# Computed Effects of Substitutions in a Minibinder Against a Streptomyces SUKH-3 Domain Protein

The site poses a mixed chemical problem. One part is strongly acidic, with glutamate and aspartate side chains crowded along a loop and the helix after it. Beside it lie exposed aromatic rings, a pair of prolines and a loop that offers backbone polar groups. A binder must answer negative charge in one place and cover nonpolar surface in another.

The target was a SUKH-3 domain containing protein from Streptomyces, and the sequence shown may be one domain of it. The binder was a 92-residue minibinder that meets the target mainly through three β-strands. All structures were modelled, and every effect on binding reported here was calculated, not measured in an experiment.

Target sequence: MTRDEAVSARLAEAGWFPGRDVGARLPGLLAFVIDRFAEEGHPVEPFPAARDFVRAFGGLRLVIPGSPPAAVGFTPHWIYEESGEDVAELARNLGRRLFPVGYETFDGAMVLVDETGRFFLLHHTGPYFLGVTAHEAVGCLLYGPQREAREFFV

Starting design: GSIDLEGKEVLYYKIVPFLASNGKVRVYLRVVSKEGDEIIIMHDIIALGTIEELRKASDEDLRKLILRKLPGITEEIAKEIIKEVRKYLEEN

The two are predicted to dock like this:
């Protein structure tokens, strides 16, 4: 089984399919993120790439069997203390706006998309680049490798 | 908080102190627990303070701070967090 096939299988198991659309849930899912980051003084904007991702992937949770088990979850997602300033700092370094769209439980890192459709990870060892498509980003989250985001700083 | 261990059996936990770019030491905590037949993964990141502040703080000060930020954990886990933070401070 190729990596691409493995990623596709994990997405399908979680309920993703081509053309998936969360429909009427979309405004609430976006508001969840927007309201939480505004409370921290670091507002985020649901630019088209972010809206498109949440429309297609919102509410999904990929379960990774193991000892201990793990998961990759998409909006609504876990948001930690001071995450607003972490996101703002990364956005400044990239020269692009960011929107948080998920998390992983391996190390409690936040998944983000920028306004050009690139995906990043805020990990406790630093930020990483995950790819330029959702499928590629899920592949990096599950199987690596993850490039350092600093390669993309302005 | 996002971690609430009441009524749950703790199966595994992981504690990772780290230094944030703003100069504060943070702690990542993951707890895998069981409630009935259900496995539950909970995690959080809390900010404690600068290295200098934490070196000056007593263990009782740290315990109070940790439990205020993670009110759903056990006293045992709070003590382990302090231990890992002290180890981190000695190494950095």
């Amino acid at each position: 089984m190729t990596r691409d096939e493995a990623v596709s299988a994990r997405l399908a198991e979680a309920g993703w399919f081509p053309g998936r659309d969360v429909g009427a849930r979309l405004p609430g899912l976006l508001a969840f993120v927007i309201d939480r980051f505004a409370e921290e003084g670091h507002p985020v904007e649901p630019f088209p790439a972010a809206r498109d991702f949440v429309r297609a992937f919102g509410g999904l949770r990929l379960v990774i069997p193991g000892s201990p088990p793990a998961a990759v979850g998409f909006t609504p997602h876990w948001i930690y203390e001071e995450s607003g300033e972490d996101v703002a700092e990364l956005a400044r370094n990239l020269g692009r706006r960011l929107f948080p769209v998920g998390y992983e439980t391996f190390d409690g890192a936040m998944v983000l998309v920028d306004e050009t459709g690139r995906f990043f990870l805020l990990h406790h060892t630093g930020p990483y680049f995950l790819g330029v498509t959702a499928h590629e980003a899920v592949g990096c989250l599950l199987y690596g490798p993850q490039r350092e985001a600093r390669e993309f700083f302005v | 908080g996002s971690i609430d261990l009441e009524g749950k059996e703790v199966l595994y936990y992981k504690i990772v102190p780290f230094l944030a770019s703003n100069g504060k030491v943070r702690v990542y905590l993951r707890v895998v627990s069981k409630e009935g037949d259900e496995i539950i993964i909970m995690h959080d990141i809390i900010a404690l303070g600068t290295i200098e502040e934490l070196r000056k703080a007593s263990d009782e000060d740290l315990r109070k701070l940790i439990l205020r930020k993670l009110p759903g954990i056990t006293e045992e886990i709070a003590k382990e967090i302090i231990k890992e933070v002290r180890k981190y401070l000695e190494e950095n």

Each trial was built on the template, meaning the best design up to that point. Substitutions were carried forward only when the new design was predicted to bind better than the template; otherwise the template stood unchanged.

## 1. Asn22 to arginine and Lys69 to phenylalanine

The first trial placed arginine in place of Asn22 and phenylalanine in place of Lys69. Asn22, in a binder loop, hydrogen-bonded to target Glu82 and Glu85. Lys69, on the binder's second helix, formed a salt bridge with target Glu81.

Following both substitutions, the modelled binder–target complex showed impaired binding, and the starting design remained the template. Arg22 sat near target Arg92, a residue of like charge, while Phe69 rested against Glu81 without a salt bridge. Binder Lys14 also lost its salt bridge with target Asp107. The altered charge pairing probably contributed, though the trial could not divide the effect between the two positions.

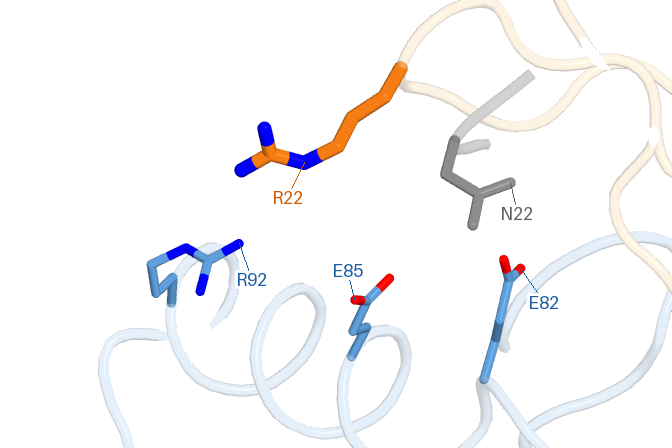
Close-up of arginine in place of Asn22 (old side chain gray, new one orange), with target residues Glu82, Glu85 and Arg92 in blue. These views use one predicted model apiece and draw its polar contacts as dashes; the text counts only contacts that most of the models share.

## 2. Phe18 to tryptophan

This trial placed tryptophan in place of Phe18. Phe18, on the binder's first strand, lay against target His124.

Computed for tryptophan in place of Phe18: tighter binding to the target. The substitution was carried into the template. Trp18 contacted the same histidine as its predecessor, and no other contact was recorded as changing, so the contacts alone do not explain the predicted gain.

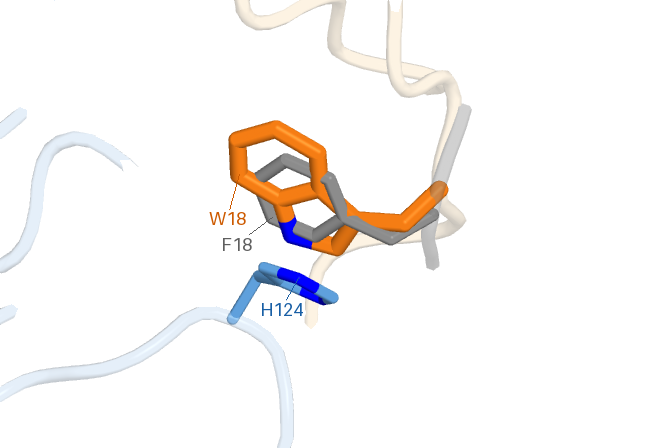
Close-up of tryptophan in place of Phe18, with target residue His124.

## 3. Gly1 to alanine and Arg26 to lysine

Alanine replaced Gly1, and lysine replaced Arg26. Gly1, at the start of the binder chain, had no steady contact with the target. Arg26, on the second strand, formed salt bridges with target Glu82 and Asp86.

Under these two substitutions, predicted binding to the target was worse, and the template was kept. Ala1 still made no steady contact. Lys26 kept the salt bridge with Asp86, but its side chain now hydrogen-bonded to the backbone of Glu82 instead of pairing with that residue's charge. Losing one of two charge pairs is a likely cause. Lys14 also lost its contacts with target Phe106 and Asp107, which may have added to the effect.

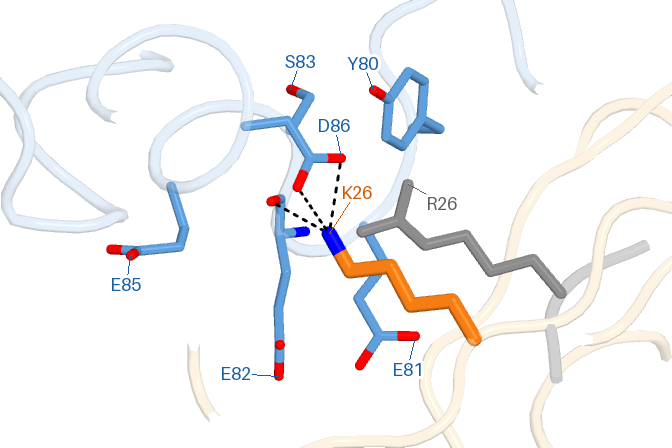
Close-up of lysine in place of Arg26, with target residues Tyr80, Glu81, Glu82, Ser83, Glu85 and Asp86.

## 4. Arg30 to histidine and Ile46 to threonine

Histidine took the place of Arg30, and threonine that of Ile46. Arg30, on the second strand, lay against target Thr105, and its side chain hydrogen-bonded to that residue's backbone. Ile46, on the third strand, made only marginal contact with target Glu81.

Relative to the template, the pair was predicted to bind about the same, so neither substitution was carried forward. His30 reproduced both contacts with Thr105, and Thr46 gained a hydrogen bond to Glu81. The preserved contacts at position 30 fit the unchanged prediction; the added hydrogen bond brought no predicted benefit.

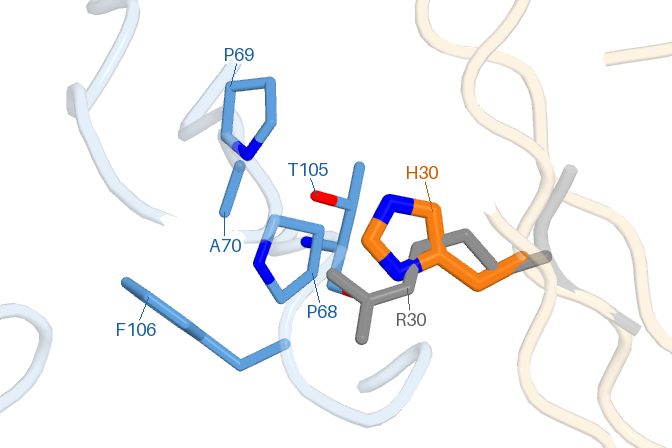
Close-up of histidine in place of Arg30, with target residues Pro68, Pro69, Ala70, Thr105 and Phe106.

## 5. Asn22 to tyrosine and Val32 to tryptophan

Tyrosine replaced Asn22, which hydrogen-bonded to target Glu82 and Glu85. Tryptophan replaced Val32, a second-strand residue that lay against target Pro69.

Following these substitutions, the modelled complex showed severely impaired binding, and the template stood. Tyr22 kept a hydrogen bond to Glu82 and touched Glu85, but Trp32 had no steady contact with the target. Tryptophan is far larger than valine and may not have fitted the space beside Pro69. Binder Tyr12 and Lys14 lost contacts as well, and the two substitutions were not separated.

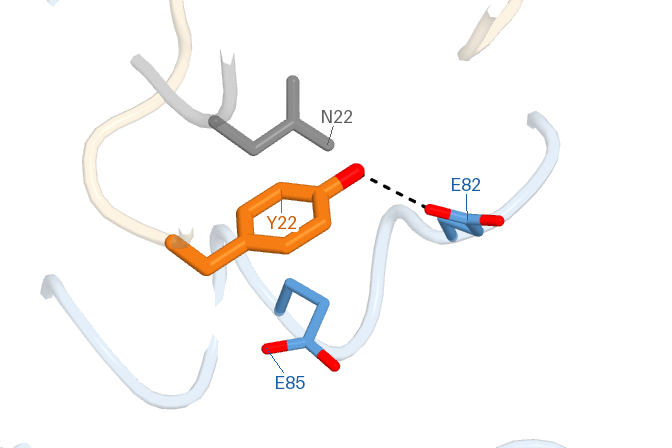
Close-up of tyrosine in place of Asn22, with target residues Glu82 and Glu85.

## 6. Arg26 to glutamate and Ala47 to glutamine

Glutamate replaced Arg26, the residue paired with target Glu82 and Asp86. Glutamine replaced Ala47, a third-strand residue whose backbone hydrogen-bonded to target Glu81.

Computed for this pair: much weaker binding to the target. The template was unchanged. The modelling gave no dependable placement of this variant, so its new contacts cannot be described. Reversing the charge at position 26 would set glutamate against acidic target residues, and the resulting repulsion is a plausible cause. The contribution of Gln47 remains unknown.

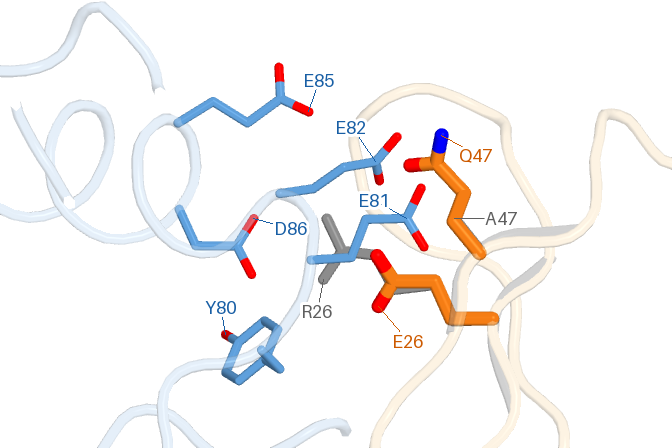
Close-up of glutamate in place of Arg26 and glutamine in place of Ala47, the variant laid onto the earlier design's pose, with target residues Tyr80, Glu81, Glu82, Glu85 and Asp86.

## 7. Lys14 to arginine and Ala47 to valine

Arginine replaced Lys14, and valine replaced Ala47. Lys14, on the first strand, formed a salt bridge with target Asp107, and its side chain hydrogen-bonded to the backbone of Phe106. Ala47 hydrogen-bonded to Glu81 through its backbone.

Under this pair, predicted binding to the target was essentially unaffected, and the template was retained. Arg14 kept the salt bridge but lost the hydrogen bond to Phe106. Val47 kept the backbone hydrogen bond and lay against Glu81 and Glu82. Retention of positive charge opposite Asp107 probably helped to hold predicted binding level.

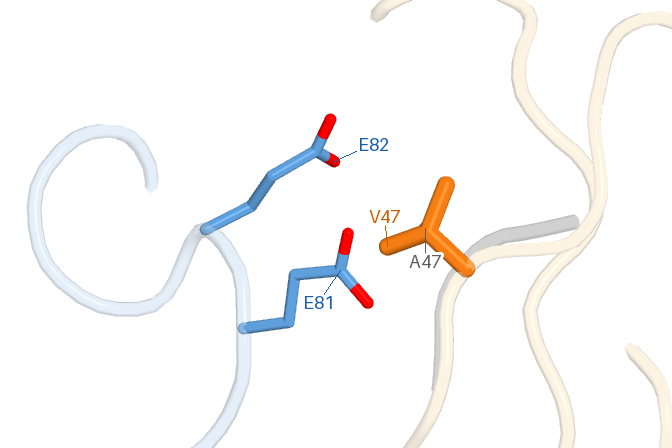
Close-up of valine in place of Ala47, with target residues Glu81 and Glu82.

## 8. Asn22 to leucine

Leucine was placed in place of Asn22, with no other change. The asparagine hydrogen-bonded to target Glu82 and Glu85.

Relative to the template, leucine in place of Asn22 was predicted to bind worse, and it was not carried forward. Leu22 touched Glu85 but lost both hydrogen bonds. A nonpolar side chain cannot replace them, which probably accounts for part of the predicted loss. Elsewhere, Arg30 exchanged its contacts with Thr105 for one with Phe106.

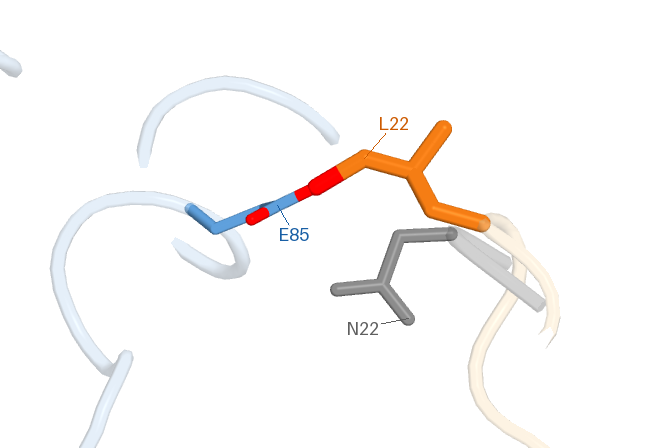
Close-up of leucine in place of Asn22, the old binder laid onto the new pose, with target residue Glu85.

## 9. Trp18 to isoleucine

Isoleucine replaced Trp18, the residue resting on target His124.

Following isoleucine in place of Trp18, the modelled complex showed essentially unchanged binding, so tryptophan stayed in the template. Ile18 still lay against His124. Elsewhere Lys14 lost its contacts with Phe106 and Asp107, while Tyr28 gained contacts with Asp107 and His124. An aromatic ring does not appear essential at position 18, though this leaves unexplained why phenylalanine was predicted to be weaker than tryptophan there.

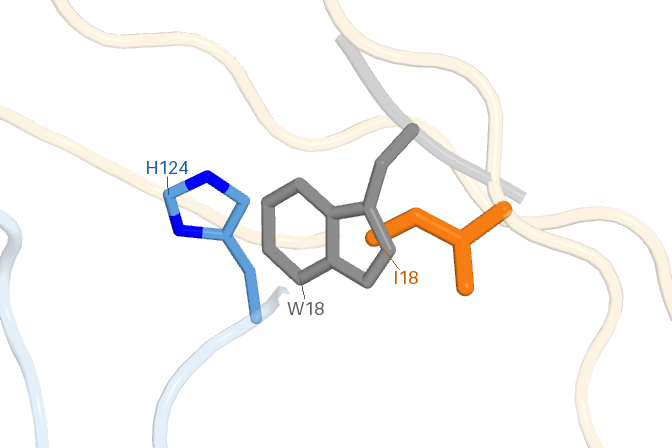
Close-up of isoleucine in place of Trp18, with target residue His124.

## 10. Arg30 to tyrosine and His43 to phenylalanine

Tyrosine replaced Arg30, which contacted target Thr105 and its backbone. Phenylalanine replaced His43, a third-strand residue lying against target Trp78, Tyr103 and Thr105.

Computed for the pair: tighter binding to the target. Both substitutions entered the template, alongside Trp18. Tyr30 lay against Pro68 and Thr105, and its side chain hydrogen-bonded to the backbone of Pro69. Phe43 covered the same three residues as histidine had. The less polar, aromatic surface probably suits this proline- and aromatic-rich area, but the predicted gain belongs to the pair, not to either substitution alone.

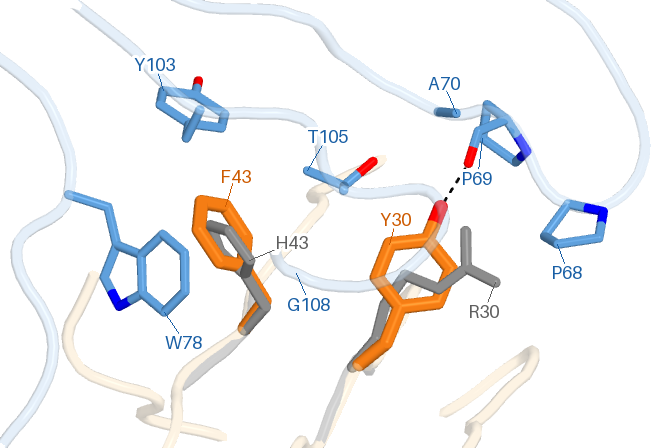
Close-up of phenylalanine in place of His43 and tyrosine in place of Arg30, with target residues Pro68, Pro69, Ala70, Trp78, Tyr103, Thr105 and Gly108.

## 11. Arg26 to tryptophan

Tryptophan replaced Arg26, which in the current template formed salt bridges with target Glu82, Glu85 and Asp86.

Under tryptophan in place of Arg26, predicted binding to the target was far worse, and the template was kept. Trp26 lay against Tyr80 and Glu82 but formed no salt bridge. Removing the positive charge from an acidic patch probably outweighed the aromatic contact gained.

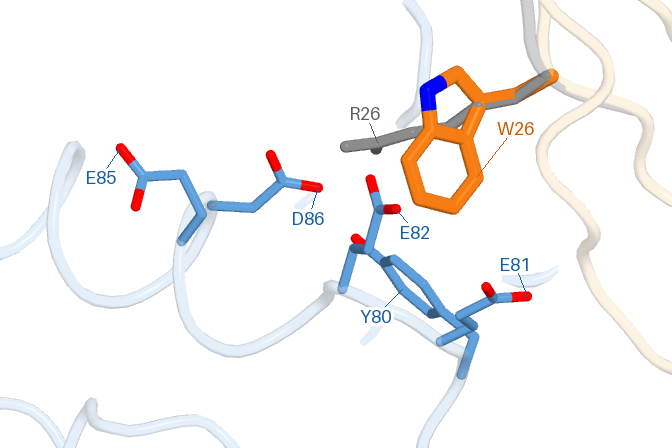
Close-up of tryptophan in place of Arg26, with target residues Tyr80, Glu81, Glu82, Glu85 and Asp86.

## 12. Asp44 to arginine and Ile46 to glutamine

Arginine replaced Asp44, a third-strand residue hydrogen-bonded to target Trp78. Glutamine replaced Ile46, which only grazed Glu81.

Relative to the template, the pair was predicted to bind worse, and neither substitution was carried forward. Arg44 made only slight contact with Trp78, and Gln46 was as peripheral as isoleucine had been. The lost hydrogen bond to Trp78 may have contributed. Ile41 and Ala47 also lost target contacts, and the two substitutions remained unseparated.

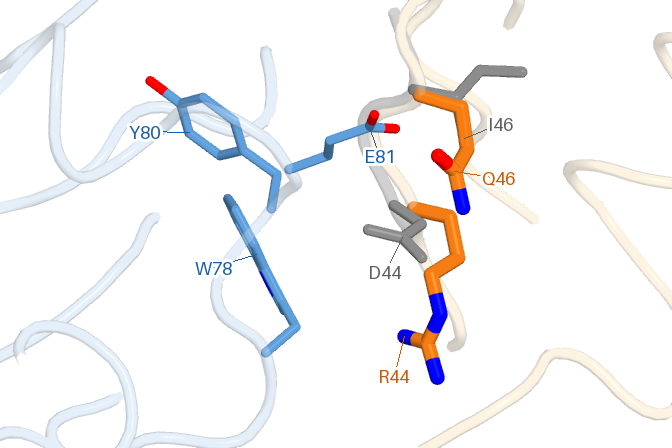
Close-up of arginine in place of Asp44 and glutamine in place of Ile46, with target residues Trp78, Tyr80 and Glu81.

## 13. Ile45 to glutamine and Ala47 to leucine

Glutamine replaced Ile45, which lay against target Trp78 and Tyr80. Leucine replaced Ala47, which touched Glu81 and Glu82 and hydrogen-bonded to Glu81 through its backbone.

Following both substitutions, the modelled complex showed impaired binding, and the template stood. Gln45 still met both aromatic residues, while Leu47 touched Glu82 but lost the backbone hydrogen bond. A polar side chain against aromatic rings is probably a poorer match than isoleucine, although the separate effects are unknown.

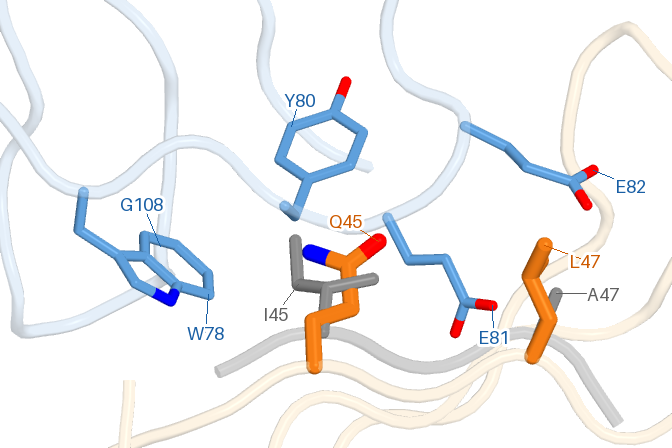
Close-up of glutamine in place of Ile45 and leucine in place of Ala47, with target residues Trp78, Tyr80, Glu81, Glu82 and Gly108.

## 14. Lys14 to isoleucine and Ile45 to valine

Isoleucine replaced Lys14, which held target Asp107 and the backbone of Phe106. Valine replaced Ile45, which rested on Trp78 and Tyr80.

Computed for this pair: weaker binding to the target. The template was unchanged. Val45 kept both aromatic contacts, whereas Ile14 merely brushed Phe106. Loss of the charge pairing with Asp107 is the likelier cause, though valine's share was not isolated.

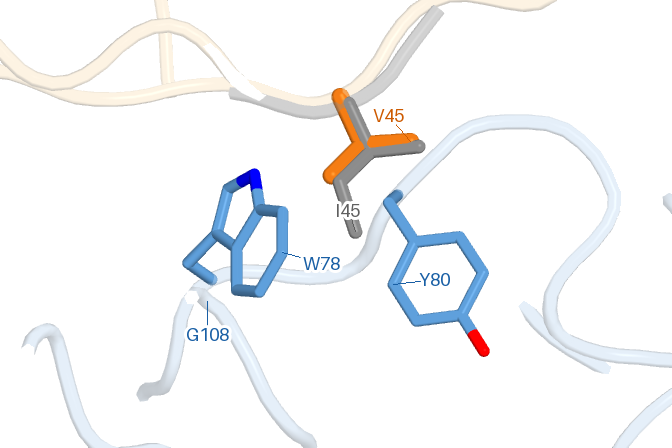
Close-up of valine in place of Ile45, with target residues Trp78, Tyr80 and Gly108.

## 15. Arg26 to methionine

Methionine replaced Arg26, the partner of target Glu82, Glu85 and Asp86.

Under methionine in place of Arg26, predicted binding to the target was worse, and the substitution was not adopted. Met26 lay against Tyr80 and lost all three salt bridges. Binder Ser21 gained contacts with Asp86, but these evidently did not compensate. An uncharged side chain probably answers the acidic patch poorly at this position.

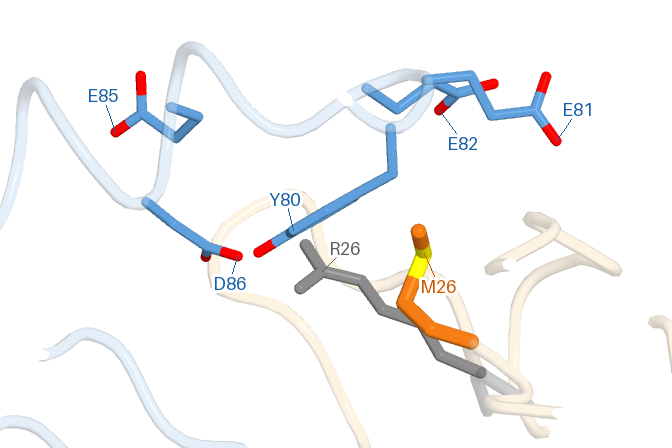
Close-up of methionine in place of Arg26, with target residues Tyr80, Glu81, Glu82, Glu85 and Asp86.

## The final design

The best design overall was the one from trial 10, carrying tryptophan at position 18, tyrosine at 30 and phenylalanine at 43. It was predicted to bind far better than the starting design.

Final design: GSIDLEGKEVLYYKIVPWLASNGKVRVYLYVVSKEGDEIIIMFDIIALGTIEELRKASDEDLRKLILRKLPGITEEIAKEIIKEVRKYLEEN

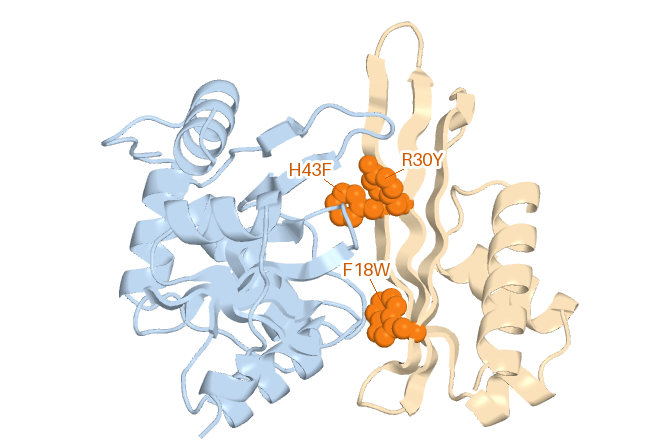
The whole final complex, with the target in pale blue, the binder in pale orange and the side chains that differ from the start as orange spheres.

## What this target wants from a binder

The predictions favor arginine at binder position 26, facing Glu82, Glu85 and Asp86. Tryptophan and methionine were each predicted to be worse on their own, and lysine and glutamate were predicted to be worse in pairs. At position 22 they favor asparagine: leucine alone weakened predicted binding, as did the pairs containing arginine or tyrosine. Position 14 appears to favor a positive charge opposite Asp107, since arginine was tolerated in a pair while isoleucine appeared in one predicted to be weaker.

Nonpolar surface matters elsewhere. Position 18 favors tryptophan over phenylalanine against His124, with isoleucine predicted to be about equivalent to tryptophan. Tyrosine at 30 and phenylalanine at 43 are favored together, over prolines, Thr105 and aromatic residues. Position 45 probably wants a nonpolar side chain against Trp78 and Tyr80.

Other lessons are weaker, because they rest on paired substitutions. Small residues seem safest at 47, where valine was tolerated. Keeping Val32, Asp44 and Lys69 is prudent. Above all, the predictions advise against giving up the positive charge at position 26, opposite the acidic patch.